# Minibinder variants against methylated-DNA--protein-cysteine methyltransferase

The binder covers an arginine-rich surface of helices and loops on methylated-DNA--protein-cysteine methyltransferase, a DNA repair protein from Coriobacteriales. All structures here are predicted, and every outcome rests on scoring their interfaces rather than on measurement.

Target sequence: MMYSTYEPTLIAPLVLGSEDGTSLCACQFTSGRDAAKFCWDGAERSDQAPVFCQARSWLDRYFAGEAPDPTRLCLAPRGTTFQQAVWEALLTIPYGQTVTYGWVARRVSDMRGSRTSPRAVGGAVGANPIGIIVPCHRVVGADGSLTGFGGGIKAKVALLEHEGVALTGLTVPTRGTAL

Starting binder, 94 residues: SEEELEEALNQFFEELQNFADEAEKYGLSGKEALRVLEKMEKFMNGEISEEEFFEYLDSVSPEASKFFRRLLEKYGEYRKKFRKDMKEFLRELQ

Backbone model:
Amino acid sequence: MMYSTYEPTLIAPLVLGSEDGTSLCACQFTSGRDAAKFCWDGAERSDQAPVFCQARSWLDRYFAGEAPDPTRLCLAPRGTTFQQAVWEALLTIPYGQTVTYGWVARRVSDMRGSRTSPRAVGGAVGANPIGIIVPCHRVVGADGSLTGFGGGIKAKVALLEHEGVALTGLTVPTRGTAL
Amino acid sequence: SEEELEEALNQFFEELQNFADEAEKYGLSGKEALRVLEKMEKFMNGEISEEEFFEYLDSVSPEASKFFRRLLEKYGEYRKKFRKDMKEFLRELQ
């Protein structure tokens, strides 16, 4: 496992991860719940690995207000086949738009030909190892809820505002609403 | 906290979704996996005991029994809190 970092001004630093130096397996927030859950002990810092140069270039464009195509990066997130299907569905959410967990569940169901629970989608969205690039921040609850984002609500709001998303109607509700 | 509870809820149902999607890993058809999840709901509602639930699982799939024992070790304290969500989850899979 190799890692590097990215220090945007908008949000807390990110940790970039790769197993092979050519495909990205992680872009992890250092804020919110993700800050306490990720450990890079035993990983080698490798700032010059091609994957990290490419990822930082992509992120430079994103934070400059562009909508770079995430499929231009070699992405290799680790996860179950269900998680992988969810993350593939996330990649189809356009820059500057939000969707619901129900929308993602329907997309996954269409892709796989089987029924998918929006409740289970919430877990997979939260498990996304490649934040921002795989745009889990663009998923909201059916009532506009912003909960369930591993980078924390402040980072989610900052990313959505950066993309030009109108924040009216988005909230941090109590339990009992869709993710 | 509410945040911890919501995270546990999400992880619990992701595991159940994975179980259903990977039914063949447990020697079960997709239909058989749904029947297992229906039994899990009955157990969560108190309609059958934990003993009855695991006797059923042991008879249909020892590997599924192992999966659900681990699941209950992680999330068993939330069983009553997740009843409504379990009903909705099953409806969404059907």

At the start, binder helix 1 lies across target Phe82, Gln83 and the stretch from Thr116 to Gly123, while helix 4 meets target Ser117, Pro118 and Arg119. Each round applies swaps to the parent, the best design so far, and is judged against it.

1. L5W+L9M is superior by the score and becomes the parent. Binder Trp5 grazes target Gly176 where Leu5 grazed Arg175, and Met9 does not hold Leu9's contact with target Arg119. Binder Glu6 gains a hydrogen bond to the backbone of target Thr177, so the benefit may be indirect, and neither swap can be credited alone.

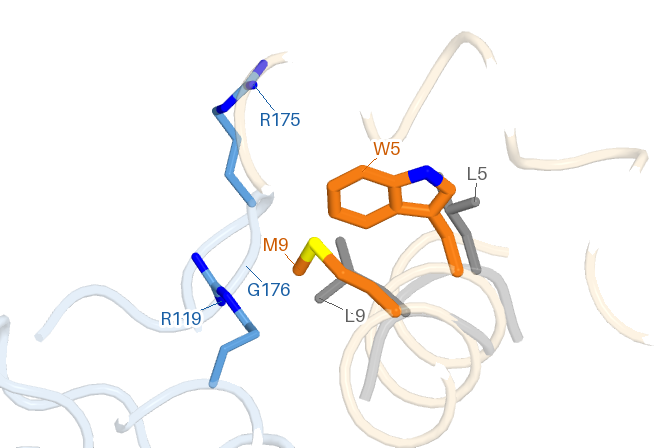
L5W+L9M near target Arg119, Arg175 and Gly176, with old side chains gray, new ones orange and target residues blue. The close-ups each come from a single predicted structure, whose polar contacts are dashed; some don't hold up in repeat predictions, and the text doesn't count them.

2. With E14D+D21A, the modelled interface deteriorates sharply. In the parent, Glu14 rests against target Phe82, Gln83, Gly123 and Ala124, hydrogen-bonding to Gln83 and the Ala124 backbone, while binder Asp21 pairs with target Arg112. The variant cannot be placed reliably, perhaps because aspartate has less reach, alanine has no charge, or both.

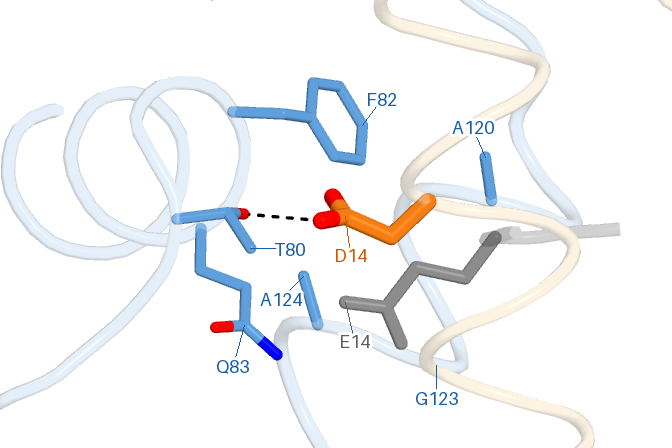
E14D beside target Phe82, Gln83, Gly123 and Ala124.

3. D85E improves the modelled interface and is kept. The swap lengthens an acidic side chain on binder helix 4, yet its salt bridge with target Arg119 fades to a slight touch. The contacts do not explain the gain.

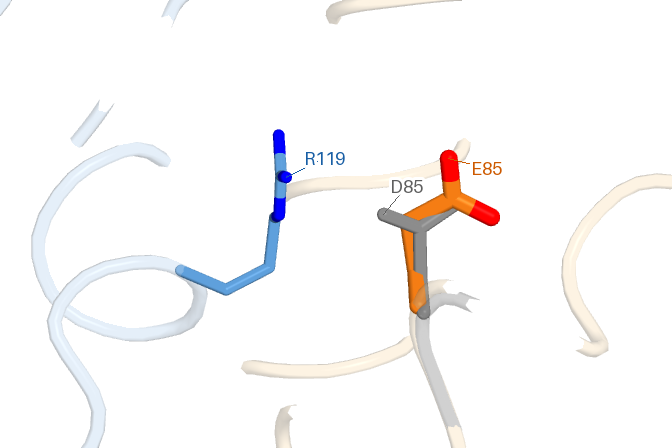
D85E beside target Arg119.

4. G30R is superior by the score and carries forward. Gly30 on binder helix 2 has no lasting contact, whereas arginine just reaches target Ser114 and Arg115. Binder Glu14 also stops packing against target Gln83. The added reach may help, or arginine may steady the helix better than flexible glycine.

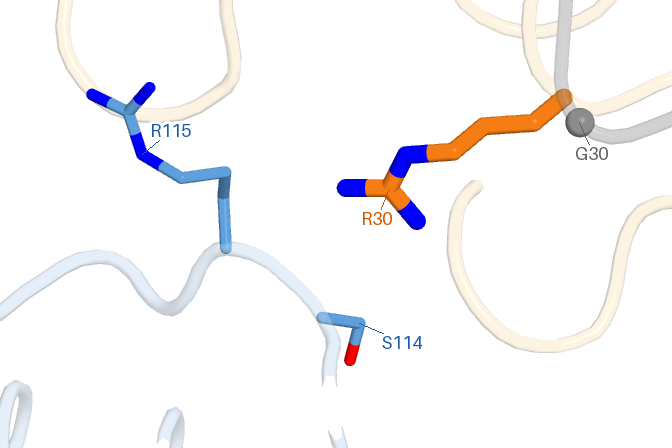
G30R near target Ser114 and Arg115.

5. The modelled interface improves with W5L+E15H, making this the new parent. Restoring binder Leu5 removes a light touch on target Gly176, and binder position 15 has no regular contact either way. Binder Glu85 now lies against target Arg119 in a salt bridge, a plausible source of the gain that cannot be assigned to either swap.

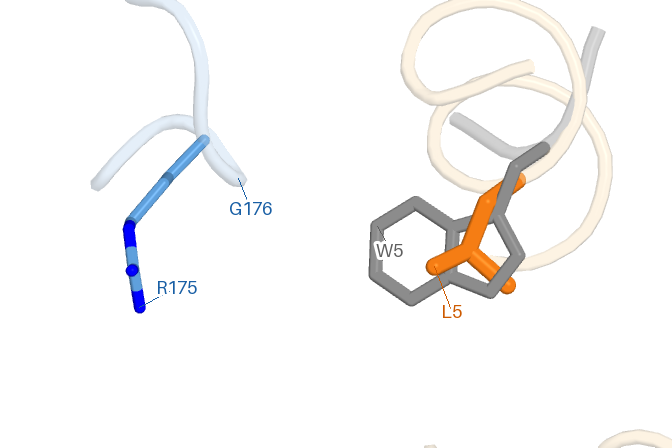
W5L near target Arg175 and Gly176.

6. N18K+R91K is far inferior by the score and is dropped. In the parent, Asn18 only skims target Thr80 and Phe82, and binder Arg91 skims target Arg115. The variant has no dependable placement, which such light contacts do not explain, although added positive charge may suit this basic surface poorly.

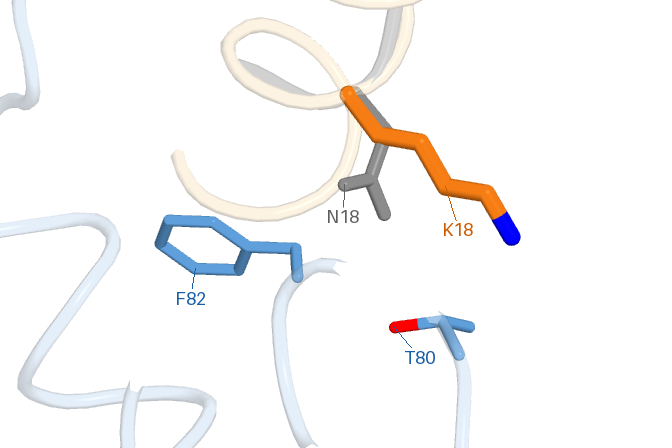
N18K laid onto the parent's pose, near target Thr80 and Phe82.

7. Under N10D+E22D, the modelled interface deteriorates, so the parent stays. Binder position 10 trades a hydrogen bond with target Arg119 for a salt bridge and remains against Gly122, while binder position 22 loses a faint contact with target Thr81. Binder Glu6 and Glu7 stop packing against target Gly176 and Arg33, respectively, which may contribute.

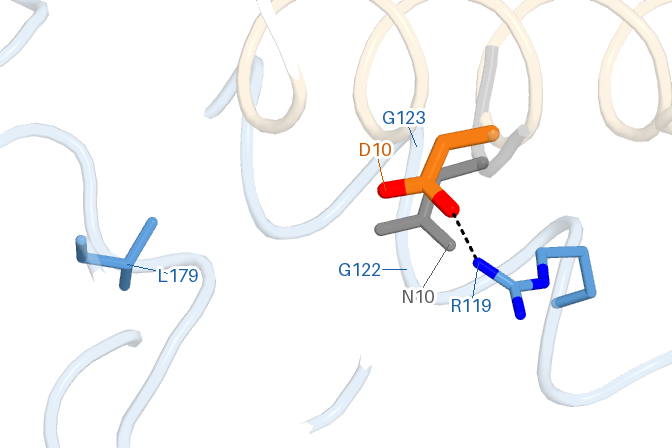
N10D among target Arg119, Gly122, Gly123 and Leu179.

8. N10D alone is far inferior by the score. Binder Asp10 again forms a salt bridge with target Arg119, and binder Glu6 again leaves target Gly176. Arg119 already pairs with binder Glu6 and Glu85, so another acid may crowd like charges where a neutral amide fits comfortably.

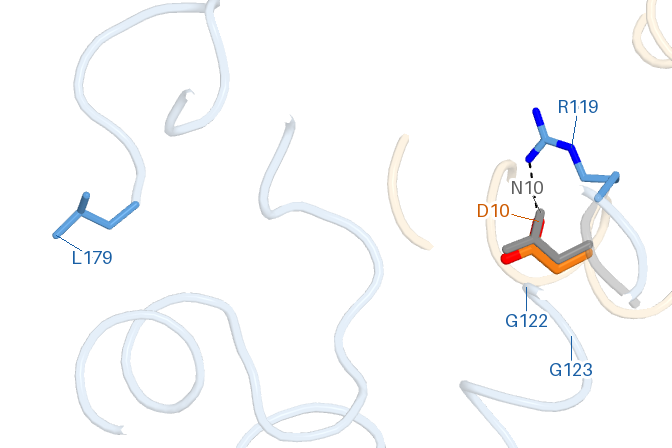
N10D with target Arg119, Gly122, Gly123 and Leu179.

9. E2S leaves the score essentially level, and the parent is retained. Binder Glu2 brushes the target loop from Thr174 to Gly176, and the shorter serine makes no persistent contact. That fringe contact appears dispensable.

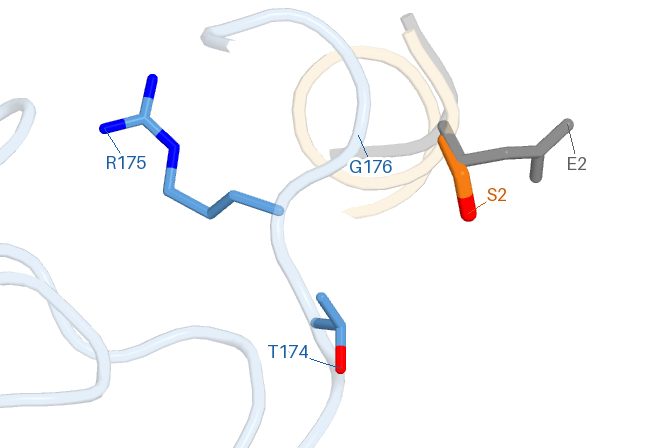
E2S near target Thr174, Arg175 and Gly176.

10. M9L+N10G is inferior by the score. In this parent Met9 leans on target Arg119, a contact leucine does not keep. Binder Gly10 lacks the amide that hydrogen-bonded to that arginine, and binder Glu6 shifts from target Arg119 and Gly176 to Thr147. A looser hold on Arg119 is the likely cost, though the swaps are not separated.

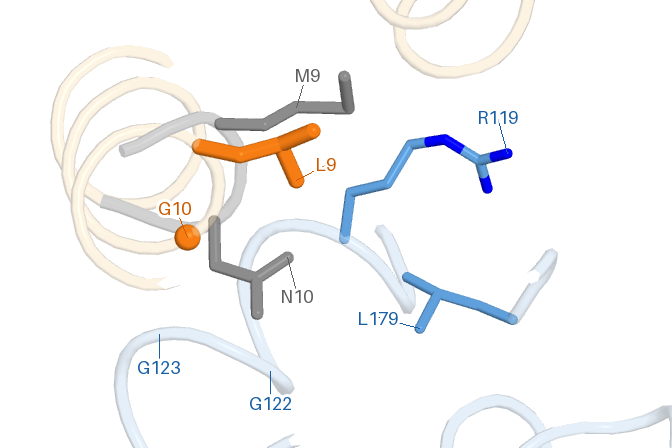
M9L+N10G near target Arg119, Gly122, Gly123 and Leu179.

11. With E22D alone, the modelled interface is about unchanged, and the swap is not adopted. The shorter acid gives up a marginal contact with target Thr81. This points to N10D as the liability in round 7, though the contacts do not show why the pair suffers less than N10D alone.

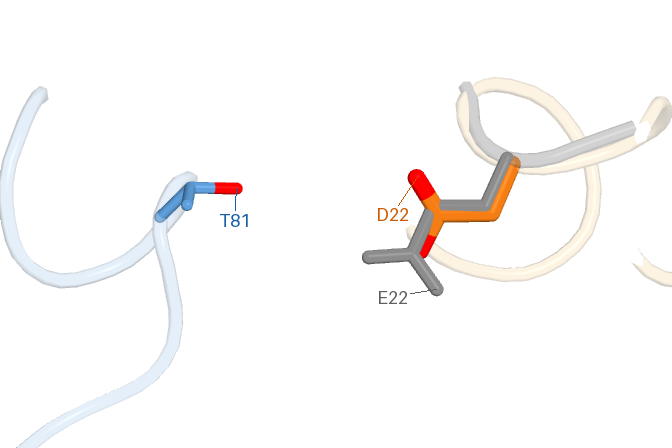
E22D beside target Thr81.

12. E6S makes the modelled interface deteriorate severely. Serine keeps neither the salt bridge to target Arg119 nor the packing against Gly176. Binder Asn10 also loses its hydrogen bond to Arg119, and Glu85 its salt bridge, suggesting that Glu6 holds the arginine in place for its other partners.

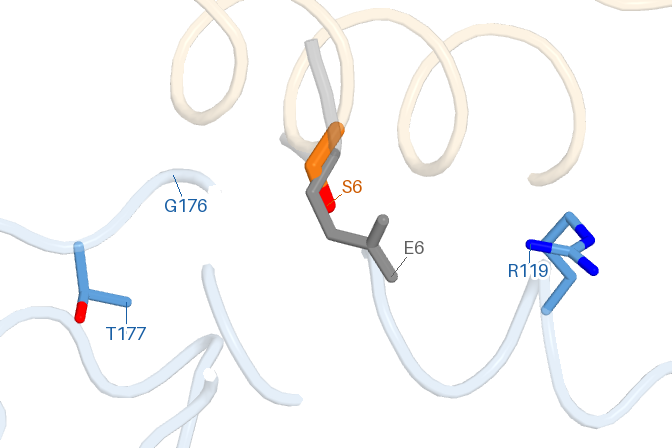
E6S near target Arg119, Gly176 and Thr177.

13. By the score, L93E is far inferior. Leu93 on binder helix 4 sits against target Ser117, whereas glutamate only grazes Arg115. Binder Gln17 also loses its packing with target Thr116 and its hydrogen bond to the Arg115 backbone. Losing the leucine seems to unsettle the fit along this loop.

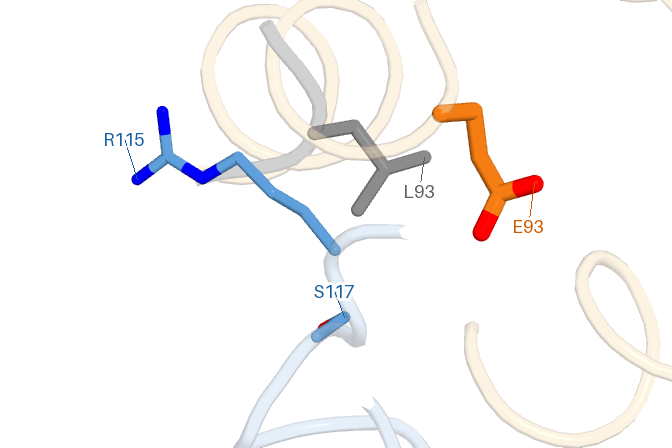
L93E near target Arg115 and Ser117.

14. L93A also brings a large deterioration of the modelled interface. Alanine falls short of target Ser117, and binder Glu92 loses its backbone hydrogen bond to target Arg115. Since small and charged replacements both fare badly, leucine's nonpolar bulk is probably what matters.

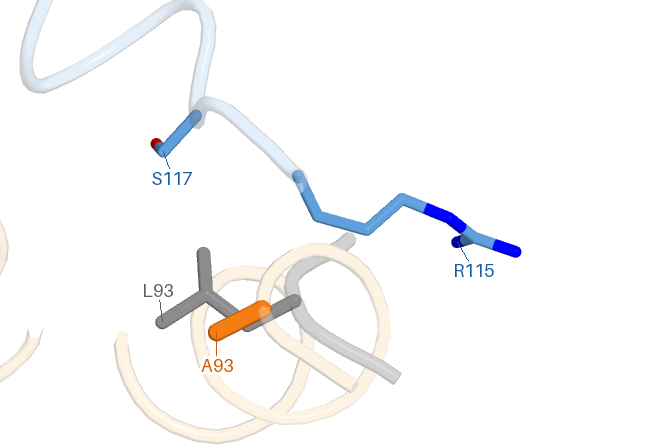
L93A near target Arg115 and Ser117.

15. E85R+R91M is greatly inferior by the score. The parent's Glu85 pairs with target Arg119 and its Arg91 lightly meets target Arg115, but the variant has no trustworthy docking position. Repulsion between binder Arg85 and target Arg119 is a reasonable explanation, although R91M may contribute.

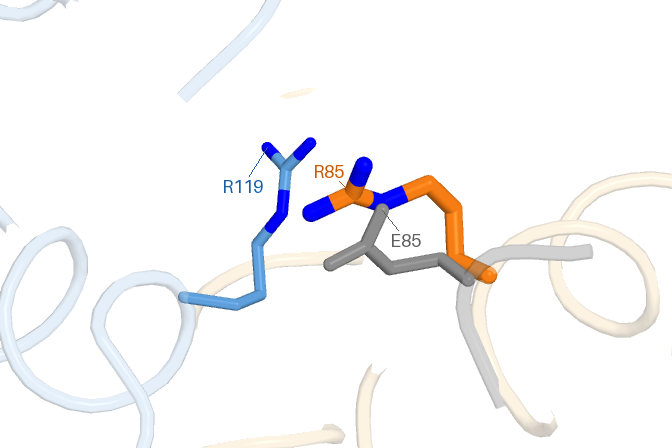
E85R beside target Arg119.

16. The modelled interface deteriorates steeply with E14F+E92T. The parent's Glu14 hydrogen-bonds to target Gln83, and its Glu92 to target Ser117 and Arg115. The variant sits differently, with Phe14 against target Gly126, Gly148 and Phe149, and binder Thr92 just reaching target Thr80 and Gln83. One or both glutamates probably help set the original orientation.

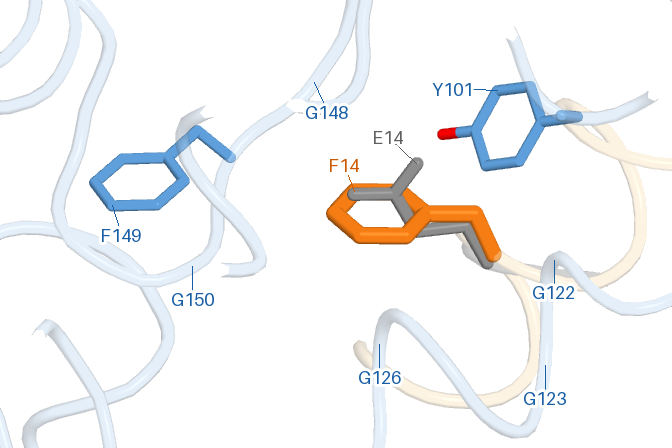
E14F with the old binder laid onto the new pose, near target Gly126, Gly148 and Phe149.

17. E2Q+F89S is inferior by the score. Binder Gln2 settles against target Arg175, but Ser89 only skims target Ser117 and Arg119, where the Phe89 ring pressed on Ser117. Binder Leu93 loses its Ser117 contact too. Position 2 tolerates serine, so the missing ring is the likelier cause, though it is not tested alone.

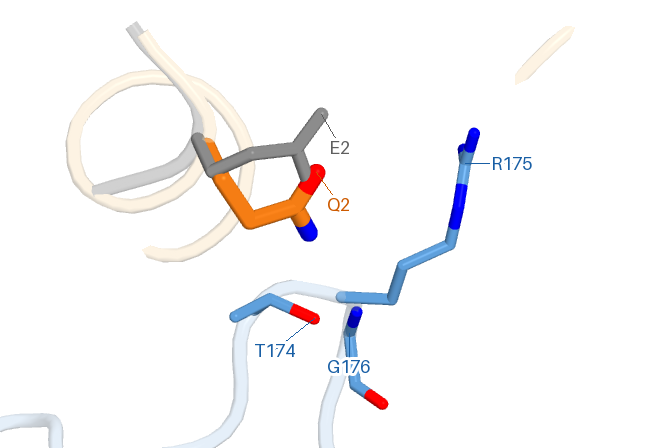
E2Q near target Thr174, Arg175 and Gly176.

18. With E6H+R30Y, the modelled interface deteriorates greatly. Binder His6 stays against target Gly176 but forms no salt bridge to Arg119, and binder Tyr30 only brushes target Arg115. As in round 12, binder Asn10 and Glu85 lose their polar links to Arg119. This suggests that the charge at position 6 matters, with R30Y's share unknown.

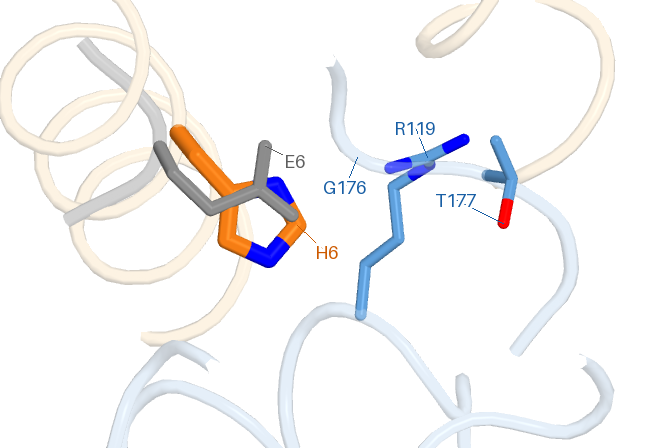
E6H near target Arg119, Gly176 and Thr177.

The best design is the parent from round 5, which carries L9M+E15H+G30R+D85E. It is far superior to the start by the score, and its interface is predicted with confidence.

Final sequence: SEEELEEAMNQFFEHLQNFADEAEKYGLSRKEALRVLEKMEKFMNGEISEEEFFEYLDSVSPEASKFFRRLLEKYGEYRKKFRKEMKEFLRELQ

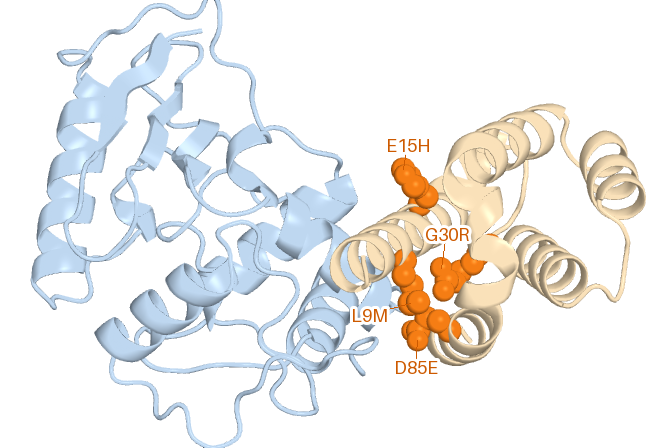
The final complex, with the target pale blue, the binder pale orange and side chains that differ from the start as orange spheres.

The predictions favor a binder that surrounds target Arg119 with glutamates at 6 and 85, a neutral amide at 10, and nonpolar Met9 and Phe13. At target Ser117 they favor bulky hydrophobic side chains at 89 and 93, beside a hydrogen-bonding Glu92. Binder Glu14 and Gln17 tie in target Phe82, Gln83 and the loop around Thr116, while binder Asp21 pairs with target Arg112, and binder Glu3 and Glu7 with target Arg33. Binder positions 2 and 22 tolerate the shorter side chains tried. The models argue against removing the acid at 6, adding one at 10, or replacing Leu93 with a small or charged residue. Less directly, paired swaps argue against changing Glu14, shrinking Phe89 or reversing the charge at 85.